Mutational analysis of a nanobody against a bacterial DUF2283 domain-containing protein

The site on this bacterial DUF2283 domain-containing protein posed a problem of mixed chemistry. Its strands and loops set acidic, amide and hydroxyl groups beside hydrophobic side chains, so a binder had to cover the nonpolar surface while supplying hydrogen bonds to any polar groups it buried. All structures and binding effects described here were predicted by computation, and none was measured in a laboratory.

Target sequence: MAEMTLPRALIAPLLAVPARHFWIDYDEQADVLYISFRKPQQANDSVMEEEDFIYHYHDSEVVGITVLNASTKS

Starting nanobody (VHH): QVQLQESGGGLVQAGGSLRLSCAASGSTSGISMMGWYRQAPGKQRELVAAIESNGNTLYANSVKGRFTISRDNAANTVYLQMNSLKPEDTAVYYCNVGQYDSSGNHVPYWGQGTQVTVSS

A model of the two together, with the target as the first chain:
Amino acid sequence: MAEMTLPRALIAPLLAVPARHFWIDYDEQADVLYISFRKPQQANDSVMEEEDFIYHYHDSEVVGITVLNASTKS
Amino acid sequence: QVQLQESGGGLVQAGGSLRLSCAASGSTSGISMMGWYRQAPGKQRELVAAIESNGNTLYANSVKGRFTISRDNAANTVYLQMNSLKPEDTAVYYCNVGQYDSSGNHVPYWGQGTQVTVSS
């Protein structure tokens, strides 16, 4: 049985992210999670800062994160 | 909508080379990162290489020094030169293209995949 609820334990971590907007898309077939912190992203550089986490930057600002193998990061 | 045409896969002996190509067509305005992922049987899909429209590149550690990604922005085509191939490189290789639509949403497109088989 799948319920649409938000675990309370997620609230504090979400508030710790210095972003006011989250656009999240999960590509279940590829197991890739796409997170945008603004629209349009306008990323001009992308860096894999740790395995499976690609950070997208516009200049010095993180504008998005792509998480590979997302289901294994829990 | 973006359509992807992949080519260049096949069977090669260890130590050999292959060059993959992926051309994007259709509504190609706003194409950003282009790249290649691969998936071996029983394994998860992993990034191989990616290239931004400005030429900045990103490689998986397992392929650095052996694979080179490049792109032709005028042709909306990405290439992967694979040298010094090993049996561990055997996988289906998928072209991946990211596009920002008119609302600024990121939309991923995936190719159908091309088999690369490296025999020992």

Numbering is sequential along each chain and follows no antibody scheme. Initially, the binder's CDR2 loop met target N44, D45, S46 and I54, its CDR3 loop met Y34, K39 and Q41, and its framework met D27, A30, L68 and N69. A script chose the mutations and applied them to the working design, the best nanobody so far, which was replaced only when predicted binding improved.

Trial 1. G104→S added a small side chain in CDR3, where glycine had only grazed target K39 and P40. Predicted binding was essentially unchanged. Serine rested against both residues, but the added contact apparently contributed little, and glycine stayed.

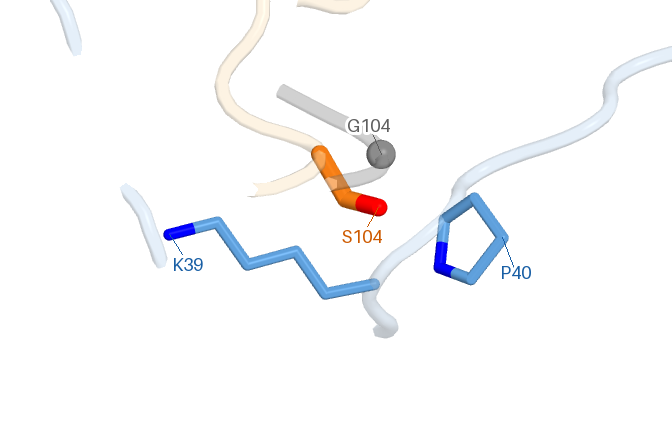
G104→S beside target K39 and P40, with the old residue in gray, the new one in orange and target residues in blue. Only one of the repeated predictions is pictured each time, with dashes for its possible hydrogen bonds; the text goes by what most predictions agree on, which may be fewer bonds.

Trial 2. Y100→R replaced a CDR3 tyrosine that lay against target Q41 and hydrogen-bonded to it. Predicted binding was weaker. The variant could not be placed reliably on the target, but a positive charge may have been unwelcome near the loop carrying target K39.

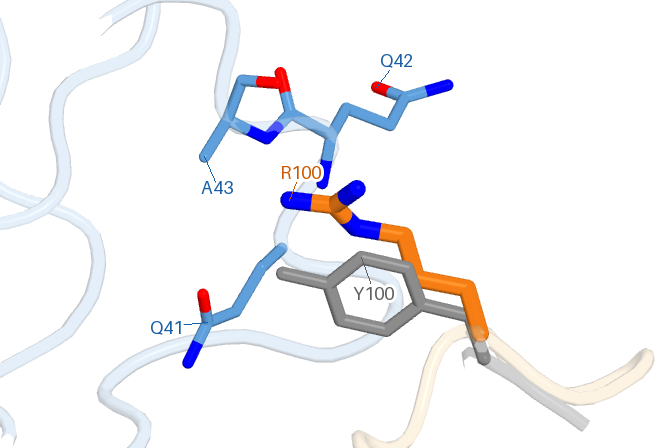
Y100→R laid onto the working design's pose, with target Q41, Q42 and A43.

Trial 3. E52→G removed a CDR2 glutamate that hydrogen-bonded to both the side chain and the backbone of target S46. Predicted binding remained about the same, and glutamate was retained. Glycine made no lasting contact and the binder shifted position. The original bonds may have barely repaid the cost of stripping water from a carboxylate.

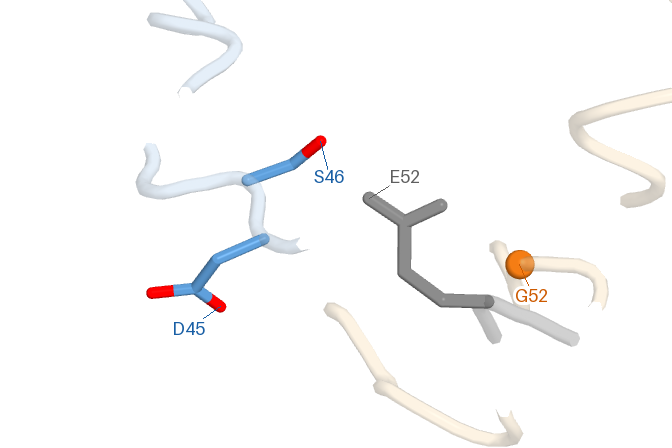
E52→G beside target D45 and S46.

Trial 4. Y100→K put a flexible amine-bearing chain in place of the ring that contacted target Q41. The result was weaker predicted binding, with no dependable model of the complex. Together with the arginine result, this suggested that the position disfavored positive charge.

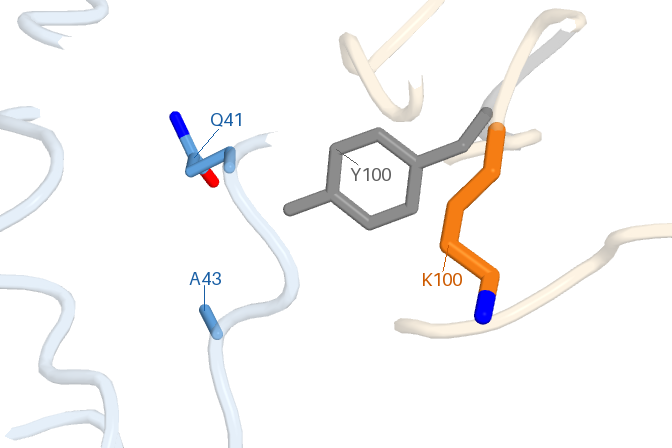
Y100→K near target Q41 and A43.

Trial 5. E52→D shortened the acid bonded to target S46 by one methylene group. Predicted binding hardly moved, so glutamate stayed. Aspartate only brushed S46, again suggesting that these hydrogen bonds added little in the starting design.

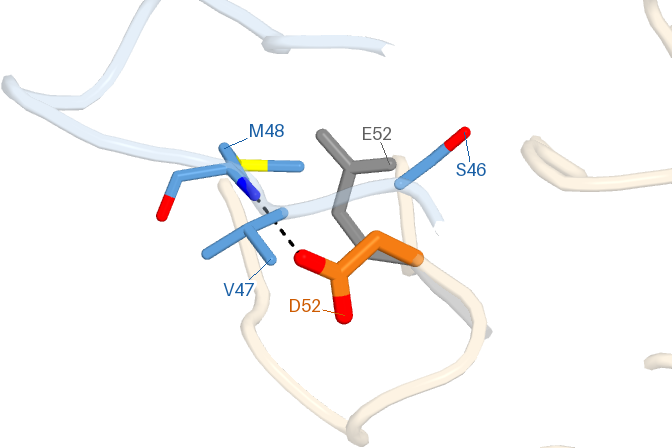
E52→D with the earlier binder laid onto the new pose, near target S46, V47 and M48.

Trial 6. L58→W enlarged a CDR2 leucine that rested on target I54, while Y100→F removed the hydroxyl from the tyrosine bonded to target Q41. The pair weakened predicted binding and left the binding geometry uncertain. Crowding by tryptophan or loss of the hydroxyl could have been responsible, and the trial did not separate them.

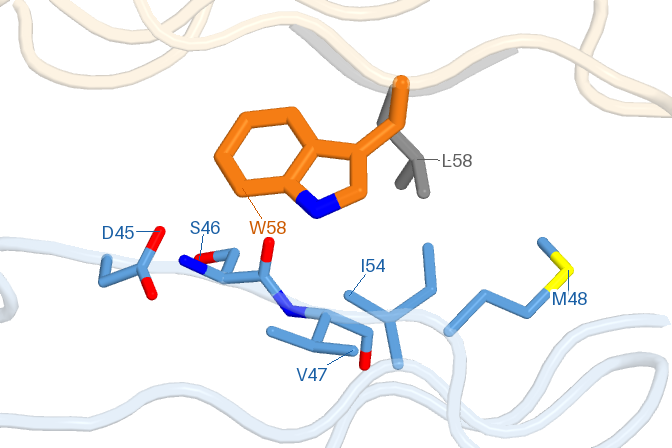
L58→W laid onto the working design's pose, with target D45 through M48 and I54.

Trial 7. N54→Q lengthened a CDR2 amide that hydrogen-bonded to the backbone of target N44. There was no appreciable change in predicted binding, and asparagine was kept. Glutamine leaned on N44 without that bond, perhaps trading one modest interaction for another.

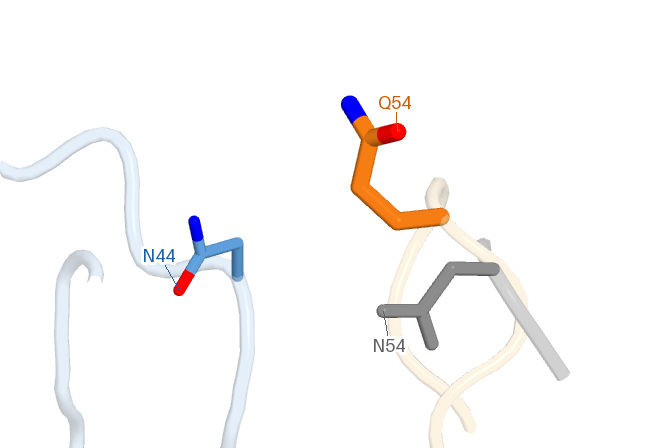
N54→Q beside target N44.

Trial 8. N105→Q and P108→K altered two CDR3 contacts: asparagine had touched and hydrogen-bonded to target K39, and proline had sat against target Y34. Binding was predicted to be weaker, and no trustworthy pose emerged. Lysine may have loosened a loop stiffened by proline, or the longer amide may have misaligned the bond to K39.

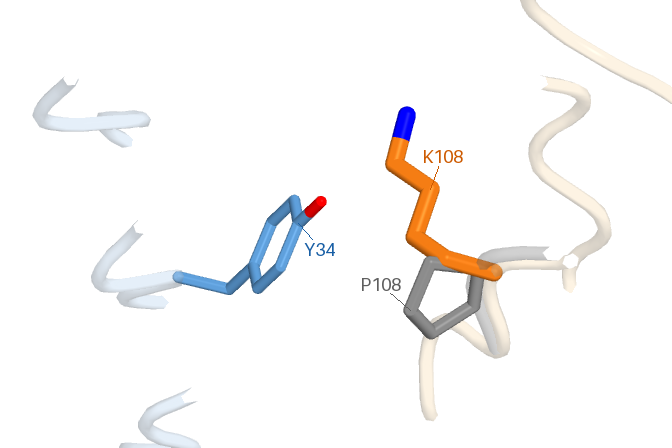
P108→K laid onto the working design's pose, beside target Y34.

Trial 9. L58→E introduced an acid where leucine met target I54. Predicted binding weakened. The new contacts could not be established, but burying a carboxylate against isoleucine would probably cost hydration without supplying a polar partner.

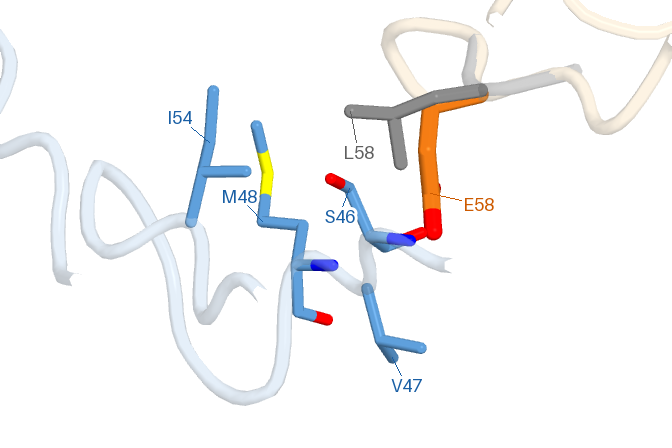
L58→E laid onto the working design's pose, with target S46, V47, M48 and I54.

Trial 10. L58→Y replaced the leucine against target I54, and N96→T changed a CDR3 residue in marginal contact with target Y34. This variant had weaker predicted binding and no well-defined placement. The ring may have been too bulky for position 58, although an effect of threonine could not be excluded.

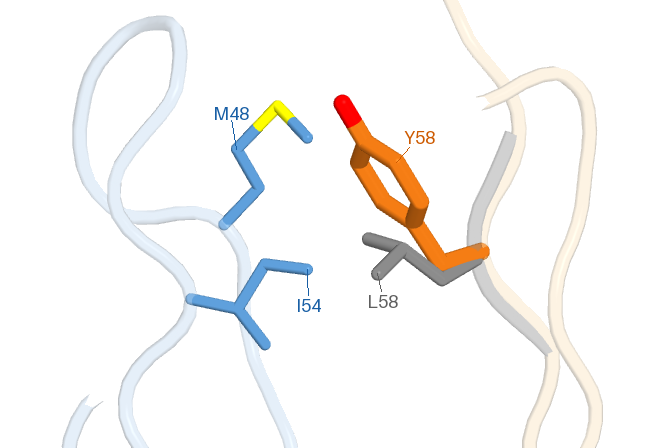
L58→Y laid onto the working design's pose, near target M48 and I54.

Trial 11. M33→Q substituted an amide for a CDR1 methionine that scarcely reached target S46. Predicted binding was stronger, and this variant became the working design. Glutamine hydrogen-bonded to S46, plausibly suiting its hydroxyl better than a thioether had. Binder L47 also gained contact with target I54, while binder Y100 gained contact with P40 and a bond to the Q42 backbone. Two hydrogen bonds were lost, from binder E52 to the S46 backbone and from Y100 to target Q41.

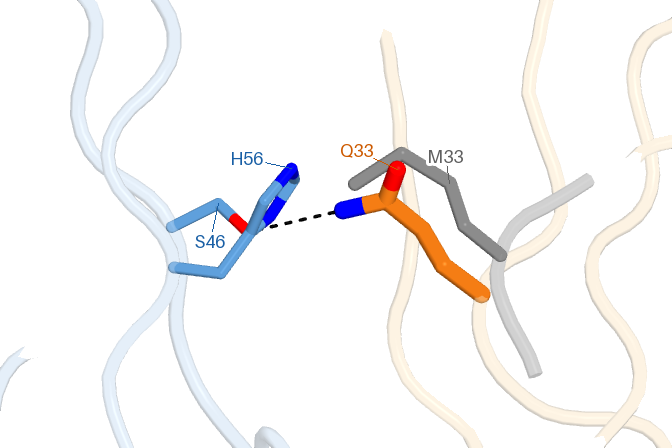
M33→Q near target S46 and H56.

Trial 12. L58→I and Y100→G were made together. In the working design, leucine now lay on target S46 and V47, and tyrosine covered target P40, Q41 and Q42 while bonding to the Q42 and A43 backbones. Predicted binding was much weaker, with no credible pose. Glycine removed a broad contact and may have slackened CDR3, while isoleucine's branching near the backbone may have fitted poorly; neither effect was isolated.

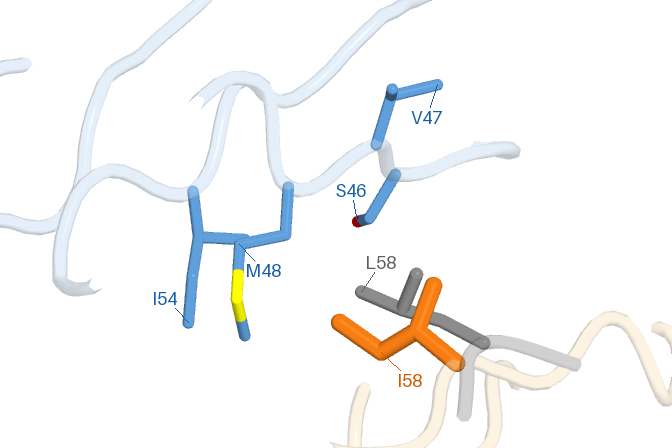
L58→I with target S46, V47, M48 and I54.

Trial 13. L58→K placed a positive charge where leucine contacted target S46 and V47. Much weaker predicted binding followed, and the complex could not be modelled with confidence. Since glutamate had also been unfavorable, the likely problem was charge of either sign beside a largely nonpolar patch.

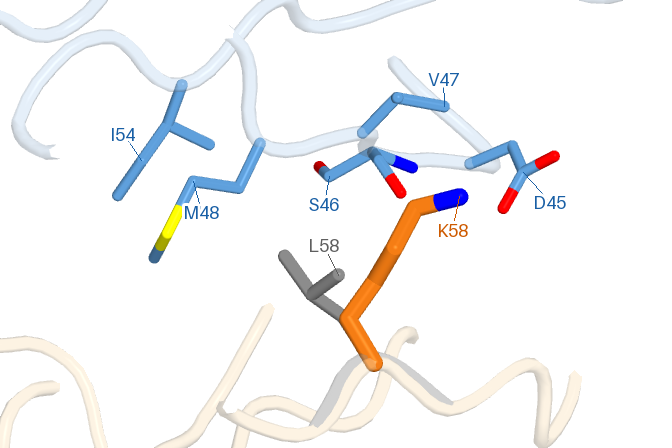
L58→K laid onto the working design's pose, with target D45 through M48 and I54.

Trial 14. Q33→R replaced the glutamine bonded to target S46, and H106→Y replaced a CDR3 histidine that by then only skimmed target Y34. Predicted binding became much stronger, and both mutations were carried forward. Arginine kept a hydrogen bond to S46 and also reached target H56, lying against it and bonding to it. Tyrosine settled against Y34, and binder N54 gained close contact with target N44. Arginine's reach and multiple donors, and tyrosine's larger ring, were plausible causes, but their shares remained unknown.

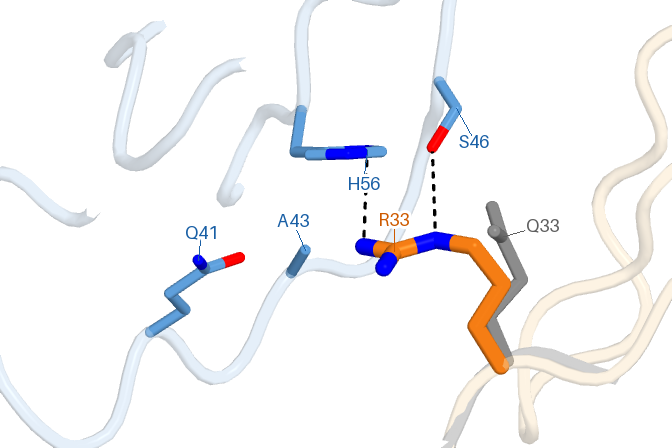
Q33→R with target Q41, A43, S46 and H56.

Trial 15. E52→D shortened the acid that now lay along target N44 and D45 and bonded to S46, while G104→P replaced the glycine at the fringe of target K39 and P40. Predicted binding was far weaker, and the new contacts were unresolved. Aspartate had been tolerated in trial 5, which cast suspicion on proline's restricted backbone, although the working design had since changed.

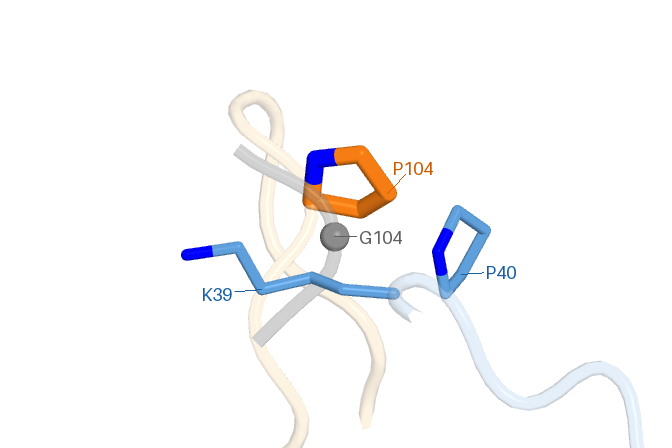
G104→P laid onto the working design's pose, beside target K39 and P40.

Trial 16. N54→D and N56→T changed two CDR2 asparagines that both hydrogen-bonded to the backbone of target N44, with N54 also pressed against that residue. Together they greatly weakened predicted binding, leaving no reliable pose. Aspartate lacks the amide's donor and may have been repelled by target D45, while threonine may have had too little reach.

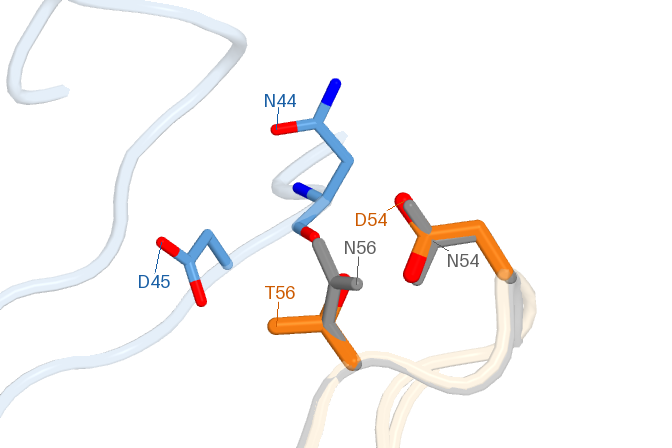
N54→D and N56→T laid onto the working design's pose, with target N44 and D45.

Trial 17. P108→S exchanged the proline against target Y34 for a small polar residue. Binding was predicted to be much weaker. The binder shifted, and serine contacted target V32 and bonded through its own backbone to Y34. Binder R33 lost its hold on H56 and met M48, binder Q44 moved from N69 to T72, and binder Y37 gained a bond to target D52. These new contacts apparently did not compensate, suggesting that proline had helped hold a favorable orientation.

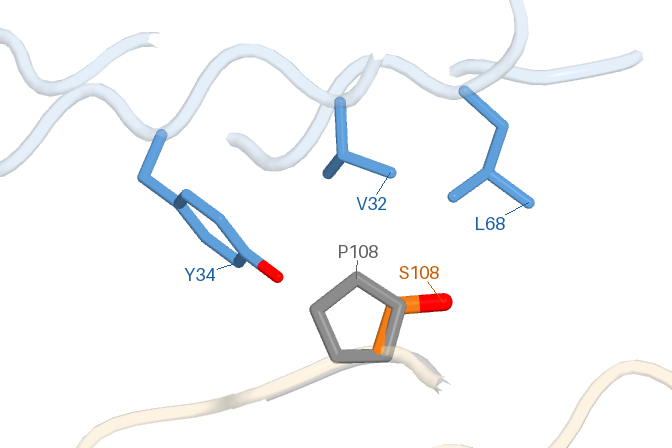
P108→S with the earlier binder laid onto the new pose, near target V32, Y34 and L68.

Trial 18. Y100→D put a short acid in place of the tyrosine spanning target P40 through A43. Predicted binding was about equal, so tyrosine stayed. Aspartate preserved the P40 contact and the Q42 backbone bond. Binder R45 and Y106 gained contacts with target A30 and Q41, respectively, and binder W110 gained a bond to Y34, while binder N54 eased away from N44. The gains may have offset the missing ring, and negative charge appeared to suit this loop better than positive charge had.

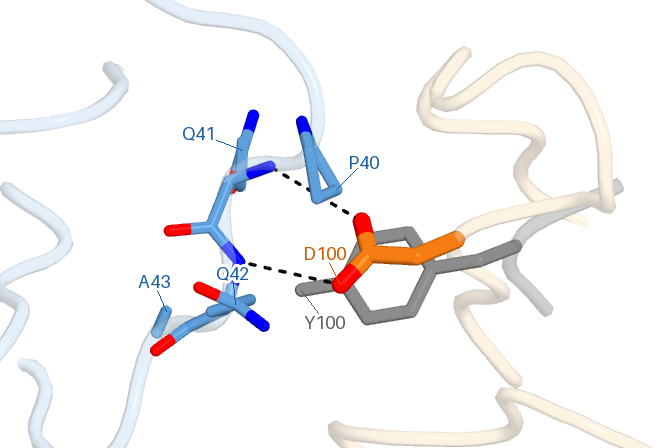
Y100→D beside target P40, Q41, Q42 and A43.

The best design overall came from trial 14 and differed from the start by M33→R and H106→Y. Its predicted binding was much stronger than that of the starting nanobody, although confidence in the modelled interface was only moderate.

Final sequence: QVQLQESGGGLVQAGGSLRLSCAASGSTSGISRMGWYRQAPGKQRELVAAIESNGNTLYANSVKGRFTISRDNAANTVYLQMNSLKPEDTAVYYCNVGQYDSSGNYVPYWGQGTQVTVSS

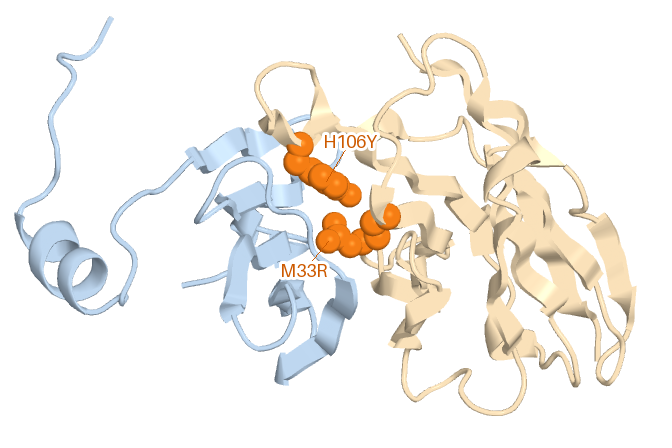
The final complex, with the target in pale blue, the binder in pale orange and the mutated side chains R33 and Y106 as orange spheres.

For this target, the predictions favored a long hydrogen-bond donor at binder position 33, reaching target S46 and H56, together with tyrosine at 106 and proline at 108 against target Y34. They favored keeping leucine at 58, where every variant tried lost ground, and the asparagines at 54 and 56 along the target N44 backbone. Binder Y100 covered the target loop from P40 to A43, though aspartate served about as well. Framework Y37, L47 and W110 supplied further contacts but were never varied.

Position 52 tolerated shorter residues in the starting design, which also accepted glutamine at 54 and serine at 104. The predictions argued against either charge at 58, positive charge at 100 and serine at 108. Aromatic rings at 58, glycine at 100 and proline at 104 also appeared best avoided, though these were tested only in paired mutations.